# Side-chain replacements in a minibinder against a resolvase HTH domain-containing protein

The surface this binder covers has three parts: a region of strands and loops, a lysine-rich connecting loop, and a hydrophobic patch on the helices beyond it. It belongs to a resolvase HTH domain-containing protein from Flavobacteriaceae.

Target sequence: MYRYHPEIEGLKVNENGTEVIYLGEPLTIKELDRKTRPSDLKYVYLKGNIQSVAKLVCECWHGMPDNPRWCATRKVKANGFHFENLYWAPRGTNPEMGTQKVKRSKLSKLSSQDVKDIQERLTAGHTFKAIANDYGTSDMTISRIKKRLQRD

Starting 63-residue minibinder: GPREEFEARFLEFVDENFSFDFFKRYQIYQVPGTDRFLALFIVLNENLKDEVYMLMFDPDDDQ

The two are predicted to dock like this:
């Protein structure tokens, strides 16, 4: 059984998000390939944008969220993306382990001009370290994975 | 290959540190002459406005 998306014309999703159909054509469902653990992440590309399968199932089967900041959340992660296992909840909600802190390591917030400048510098052969230093590295956090010297 | 490995790490990072519900699009760039990559990506902030971020990993994080 499928339900149509309330806002995206021609988009429909089945009960468990295994088939996403846009304008009569099935979209490829992508997921992270992990040898030892199945990926919890499933998504499609729709008109050049990423759309989470869990979100699309929620939107089609539960409707748009009352609060636009809510996220599609699984009641039990192991039970997958069936609409009865999904609900709208605040970001970071984990019903099995409680709400988790959002981490933002190694991020630099950029303007449109900054993006253009970075692209030009990369083309010119500038190092990642040099670019990161110029874009406000004072509040950048080194990855939680071990840091090593860059090739300069 | 190395681009696909970086992309998988990047998408996992976004999933762990953002919600895919607010993740719009990204581009991955290779530093010329190296096996190093960065991602420029767009998410919606708390006011539902676009914010652009840059993400890089240390080369040693692949080991």
């Amino acid at each position: 059984m499928y339900r149509y998306h309330p806002e995206i014309e021609g988009l429909k999703v089945n009960e468990n998000g295994t088939e996403v159909i846009y304008l009569g054509e099935p979209l490829t469902i992508k997921e992270l390939d992990r040898k030892t653990r199945p990926s919890d992440l499933k998504y499609v590309y729709l008109k050049g944008n990423i759309q989470s399968v869990a979100k699309l199932v929620c939107e089609c089967w539960h409707g748009m969220p009352d609060n636009p900041r809510w996220c599609a959340t699984r009641k039990v992660k192991a039970n997958g993306f069936h609409f009865e296992n999904l609900y709208w909840a605040p970001r970071g909600t984990n019903p099995e382990m409680g709400t988790q802190k959002v981490k933002r390591s190694k991020l630099s917030k950029l303007s449109s001009q900054d993006v253009k400048d970075i692209q030009e510098r990369l083309t010119a052969g500038h190092t990642f370290k040099a670019i990161a230093n110029d874009y406000g590295t004072s509040d950048m956090t080194i990855s939680r994975i071990k840091k090593r010297l860059q090739r300069d | 290959g190395p681009r696909e490995e970086f992309e998988a790490r990047f998408l996992e990072f976004v999933d762990e540190n953002f919600s895919f519900d607010f993740f719009k699009r990204y581009q991955i760039y290779q530093v010329p002459g190296t096996d190093r990559f960065l991602a420029l990506f767009i998410v919606l902030n708390e006011n539902l406005k676009d914010e652009v971020y840059m993400l890089m990993f240390d080369p040693d994080d692949d080991q």

All structures and binding effects here are computed, not measured. Each trial makes replacements in the template, meaning the best binder so far.

## Trial 1: V52→S and F57→H

Binder V52, in strand 3, makes a backbone hydrogen bond with target L110 and rests against L110 and V115. Binder F57, in a loop, has no consistent contact. The pair is predicted to make a far better binder, and it becomes the template.

S52 keeps the backbone bond without the packing, while H57 reaches target F128. The binder also repositions, bringing its E16 backbone to target R91 and its L40 to target Q119. The new fit may explain the gain, but neither replacement can be credited alone.

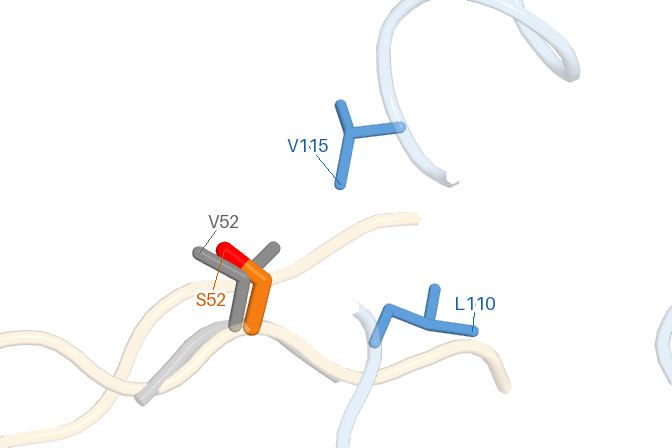
V52→S beside target L110 and V115, with the old side chain gray, the new one orange and target residues blue. Each close-up shows one of several predicted models, with close polar atoms joined by dashes; a bond that most other predictions lack is treated as absent in the text.

## Trial 2: L55→I

Binder L55, in strand 3, makes no lasting contact in this template. I'd call the replacement about neutral for predicted binding, so the template stays.

Isoleucine meets target T141 and I142, while binder N17 loses target K103. These changes may offset each other.

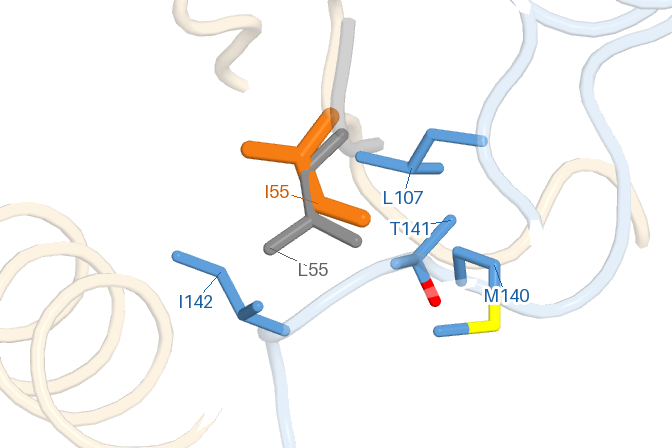
L55→I with target L107, M140, T141 and I142.

## Trial 3: L38→M

Binder L38, in strand 2, lies against target L122 and F128. The complex with M38 is predicted to be about as tight as the template's, and leucine stays.

Methionine keeps both partners and adds target I118. A flexible hydrophobic chain seems to suit this patch about as well as leucine.

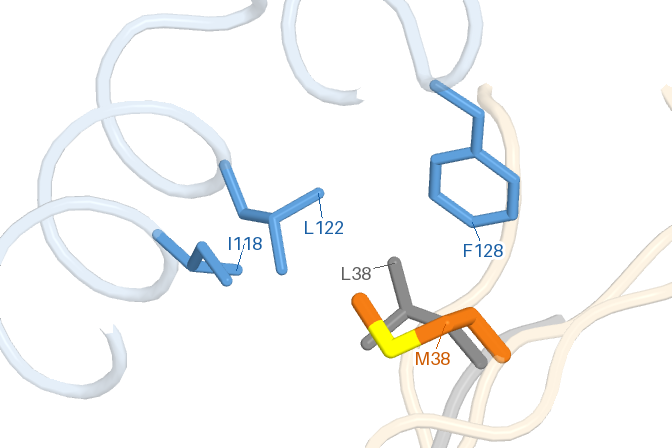
L38→M with target I118, L122 and F128.

## Trial 4: E16→I and F37→M

Binder E16, in helix 1, hydrogen-bonds through its backbone to target R91, and F37, in strand 2, grazes target F128. Together the replacements are predicted to leave a far poorer binder, and both are dropped.

No reliable binding arrangement emerges. Removing an acid near a basic surface could hurt, as could removing an aromatic ring that supports the fold. The trial cannot separate them.

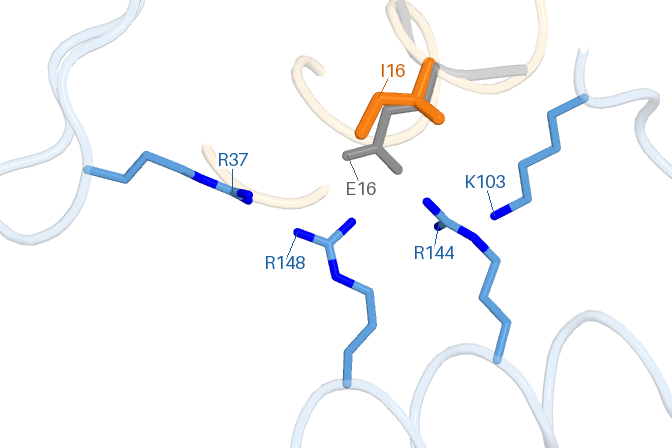
E16→I overlaid on the template's pose, with target R37, K103, R144 and R148.

## Trial 5: F20→Y

Binder F20 sits in a loop against target L41, Y43 and I50. I'd call tyrosine a heavy loser for predicted binding, so phenylalanine stays.

The variant cannot be placed with confidence. Tyrosine adds just a hydroxyl, which may lack room or a hydrogen-bond partner in this largely nonpolar spot.

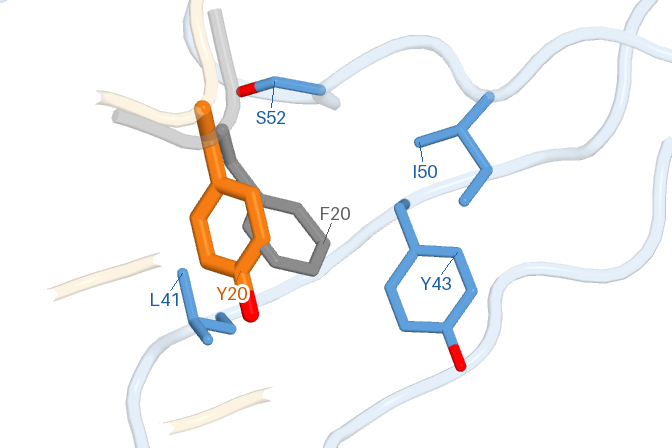
F20→Y overlaid on the template's pose, with target L41, Y43, I50 and S52.

## Trial 6: E51→F

Binder E51, in strand 3, lies alongside target K109. The complex with F51 is likely far looser, and the replacement is discarded.

Its geometry is uncertain. Glutamate complements lysine's positive charge, and losing that match is a plausible cause.

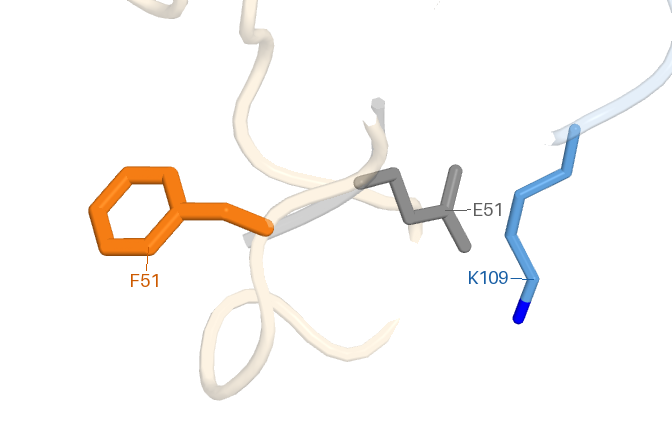
E51→F overlaid on the template's pose, with target K109.

## Trial 7: Y26→F and L55→E

Binder Y26, in strand 1, hydrogen-bonds to target Y45 and touches target I50, while binder L55 has no regular partner. The pair is predicted to bind far more poorly, so the template stands.

No dependable complex is modelled. Position 26 loses its hydroxyl, and position 55 gains a charge near hydrophobic target residues. Either could be responsible.

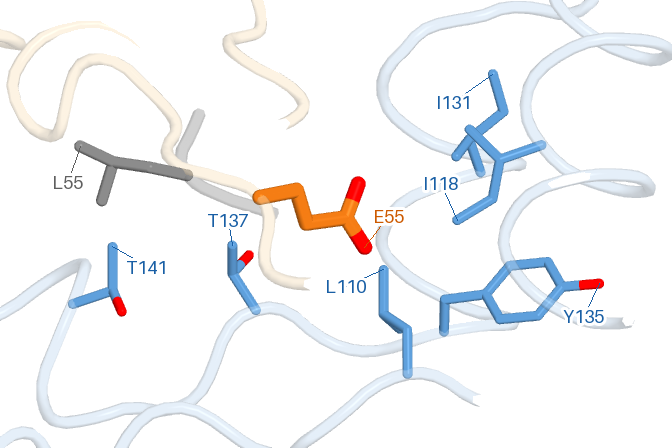
L55→E overlaid on the template's pose, with target L110, I118, I131 and Y135.

## Trial 8: E46→Q

Binder E46, in a loop, only brushes target R69. I'd call glutamine a big loser for predicted binding, and it is not kept.

The binder finds no convincing placement. Longer-range attraction to target arginines may matter, but so faint a contact does not explain the size of the loss.

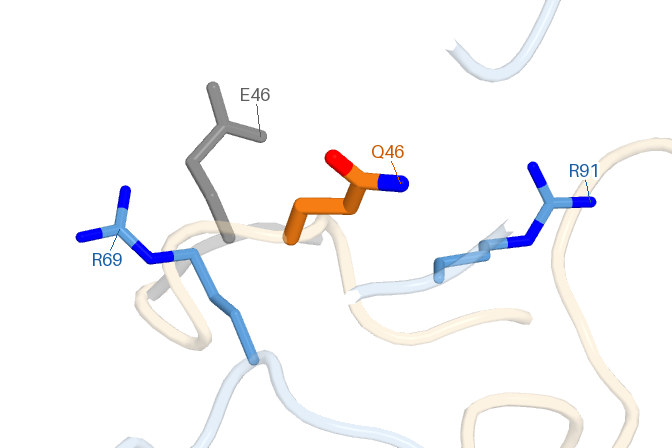
E46→Q with target R69 and R91.

## Trial 9: P59→V

Binder P59, in a loop, rests on target F128 and A132. The complex with V59 is likely about as tight as before, so proline stays.

Valine only skims F128, suggesting that close packing here contributes little.

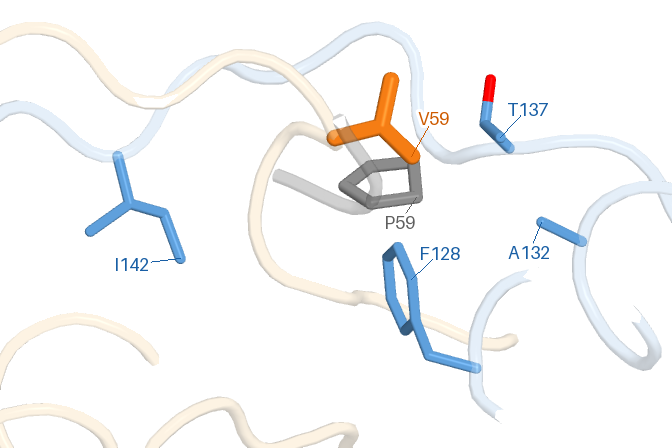
P59→V with target F128, A132, T137 and I142.

## Trial 10: L44→Y

Binder L44, in strand 2, has marginal contact with target R69. Tyrosine is predicted to leave a much poorer binder and is dropped.

There is no trustworthy model of this complex, and the contacts offer no explanation. The larger ring might disturb the binder's own fold.

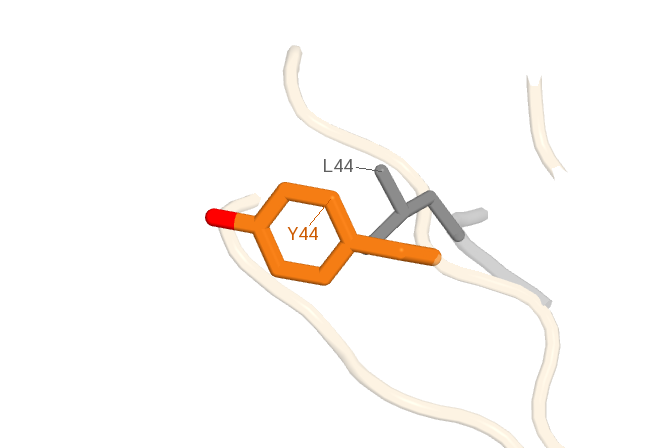
L44→Y, with no target residue close enough to be drawn.

## Trial 11: L38→Y

Binder L38 still bridges target L122 and F128. I'd call tyrosine a major loser for predicted binding, so leucine remains.

Y38 keeps L122 but loses F128. The binder shifts, and its Y29 and L40 both lose target Q119. Since methionine is tolerated, the trouble is probably the rigid ring or its polar tip.

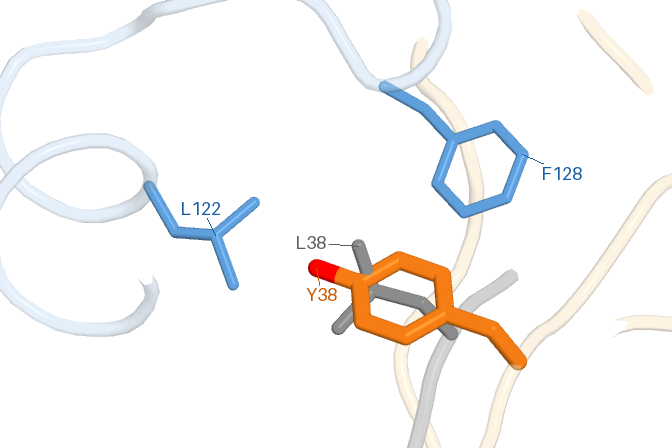
L38→Y with target L122 and F128.

## Trial 12: L11→F

Binder L11, in helix 1, touches target L32. The complex with F11 is likely tighter, and this variant becomes the template.

Phenylalanine keeps L32 and extends to target L41 and Y43, probably covering that hydrophobic patch more fully. Nearby, binder F20 trades target I50 for target S52, and binder D21 gains a backbone hydrogen bond to target K55.

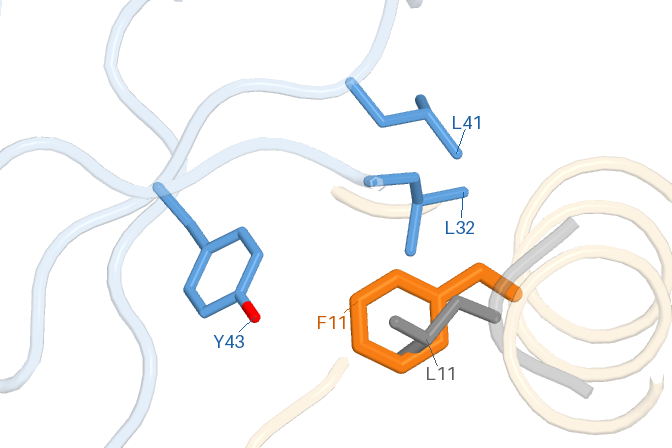
L11→F with target L32, L41 and Y43.

## Trial 13: E46→D and M56→D

Binder E46 lightly touches target R69, and binder M56, in strand 3, nestles against target F128, I131 and A132. The pair is predicted to make a poorer binder and is not carried forward.

D46 contacts R69, while D56 leaves the hydrophobic patch for a backbone bond with target K106. The binder moves and loses the hydrogen bonds from its E16 and N17 to target R91. Aspartate seems a poor match for methionine's site, though its effect is not isolated.

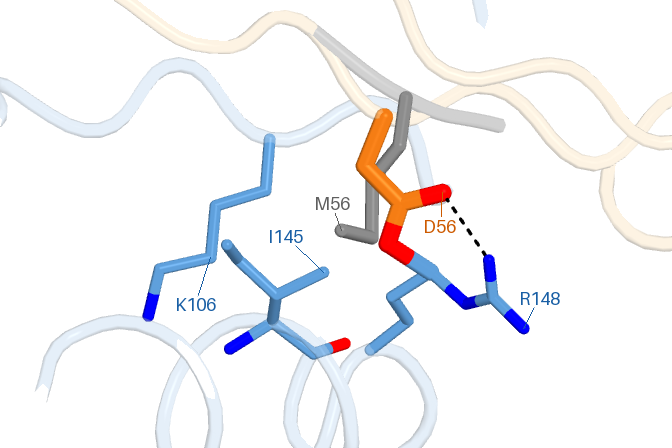
M56→D with target K106, I145 and R148, the old binder overlaid on the new pose.

## Trial 14: F13→L

Binder F13, in helix 1, leans on target L107. I'd call leucine a heavy loser for predicted binding, so the template stands.

L13 holds no consistent contact, and binder F18 takes up L107 instead. Leucine probably lacks the reach and flat surface needed here.

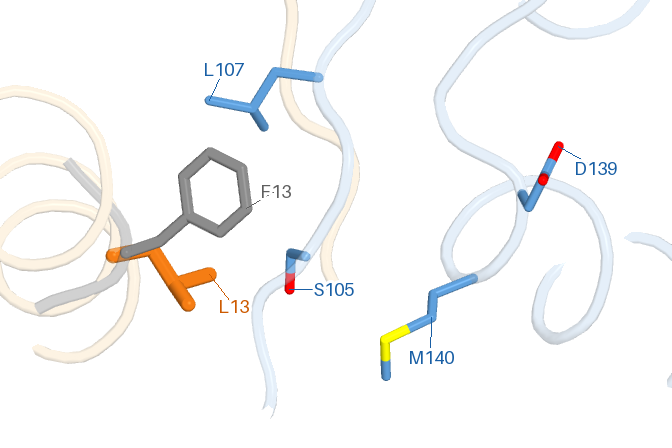
F13→L with target S105, L107, D139 and M140.

## Trial 15: S52→D

Binder S52 pairs backbones with target L110 and also rests against it. The complex with D52 is likely far looser, and serine stays.

Aspartate forms a salt bridge with target K109, but the L110 bond disappears, binder E51 loses K109, and the binder shifts. The new charge may pull the strand out of a pairing that both valine and serine allow.

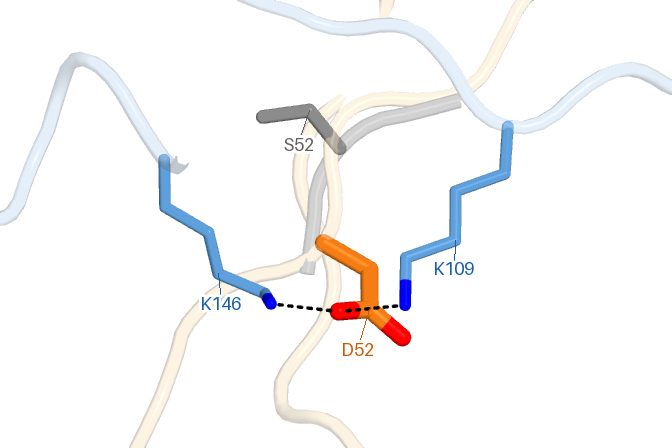
S52→D with target K109 and K146, the old binder overlaid on the new pose.

## Trial 16: K24→N and Y29→F

Both positions are in binder strand 1. K24 touches target N49 and pairs backbones with target I50, while Y29 hydrogen-bonds to target Q119 and lies against target L122. The pair is predicted to leave a far poorer binder and is discarded.

N24 keeps the backbone bond but loses N49. F29 keeps L122 and gains target F128, but loses the Q119 bond. The binder also shifts, breaking hydrogen bonds to target R91. Either replacement could drive the loss.

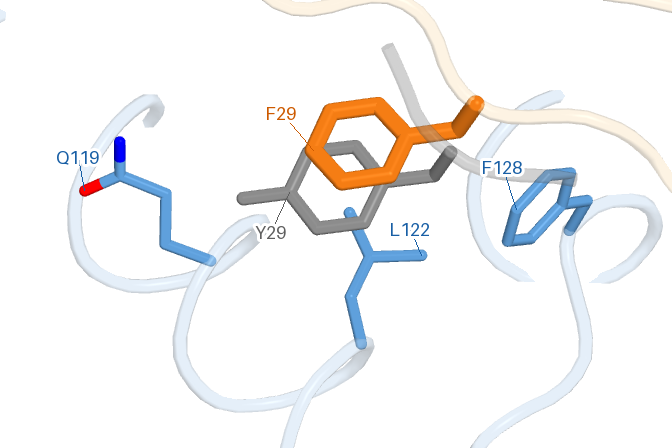
Y29→F with target Q119, L122 and F128.

## The resulting design

The best design carries L11→F, V52→S and F57→H. It is predicted to bind far better than the start, with a confidently modelled interface.

Final sequence: GPREEFEARFFEFVDENFSFDFFKRYQIYQVPGTDRFLALFIVLNENLKDESYMLMHDPDDDQ

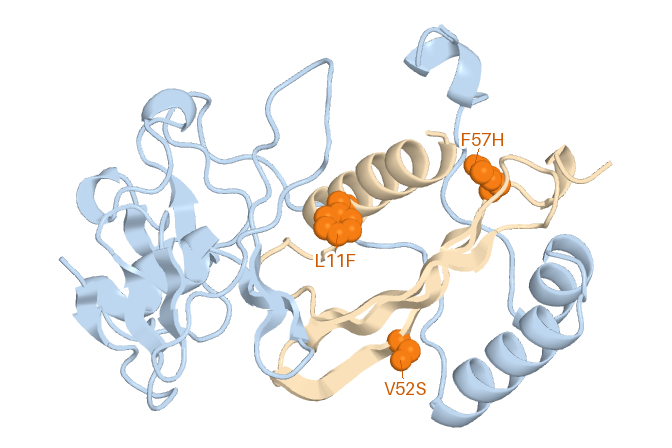
The whole final complex, with the target pale blue, the binder pale orange and side chains that differ from the start as orange spheres.

## What this target wants from a binder

The predictions favor phenylalanine at binder positions 11 and 20, covering target L41 and Y43, and at 13, against target L107. On the helical patch around target L122 and F128, they favor leucine or methionine at binder 38 and, less certainly, methionine at 56.

The modelled interface also rests on backbone pairing, from binder 24 to target I50 and from binder 52 to target L110. Position 52 appears to need a small, uncharged side chain. Glutamate is favored at binder 51, beside target K109, and at 46. Binder Y26, Y29 and H57 are worth keeping, though each is changed only alongside another position.

The predictions argue against tyrosine at binder 20, 38 or 44, leucine at 13, and aspartate at 52, where a new salt bridge comes at the expense of the backbone pairing.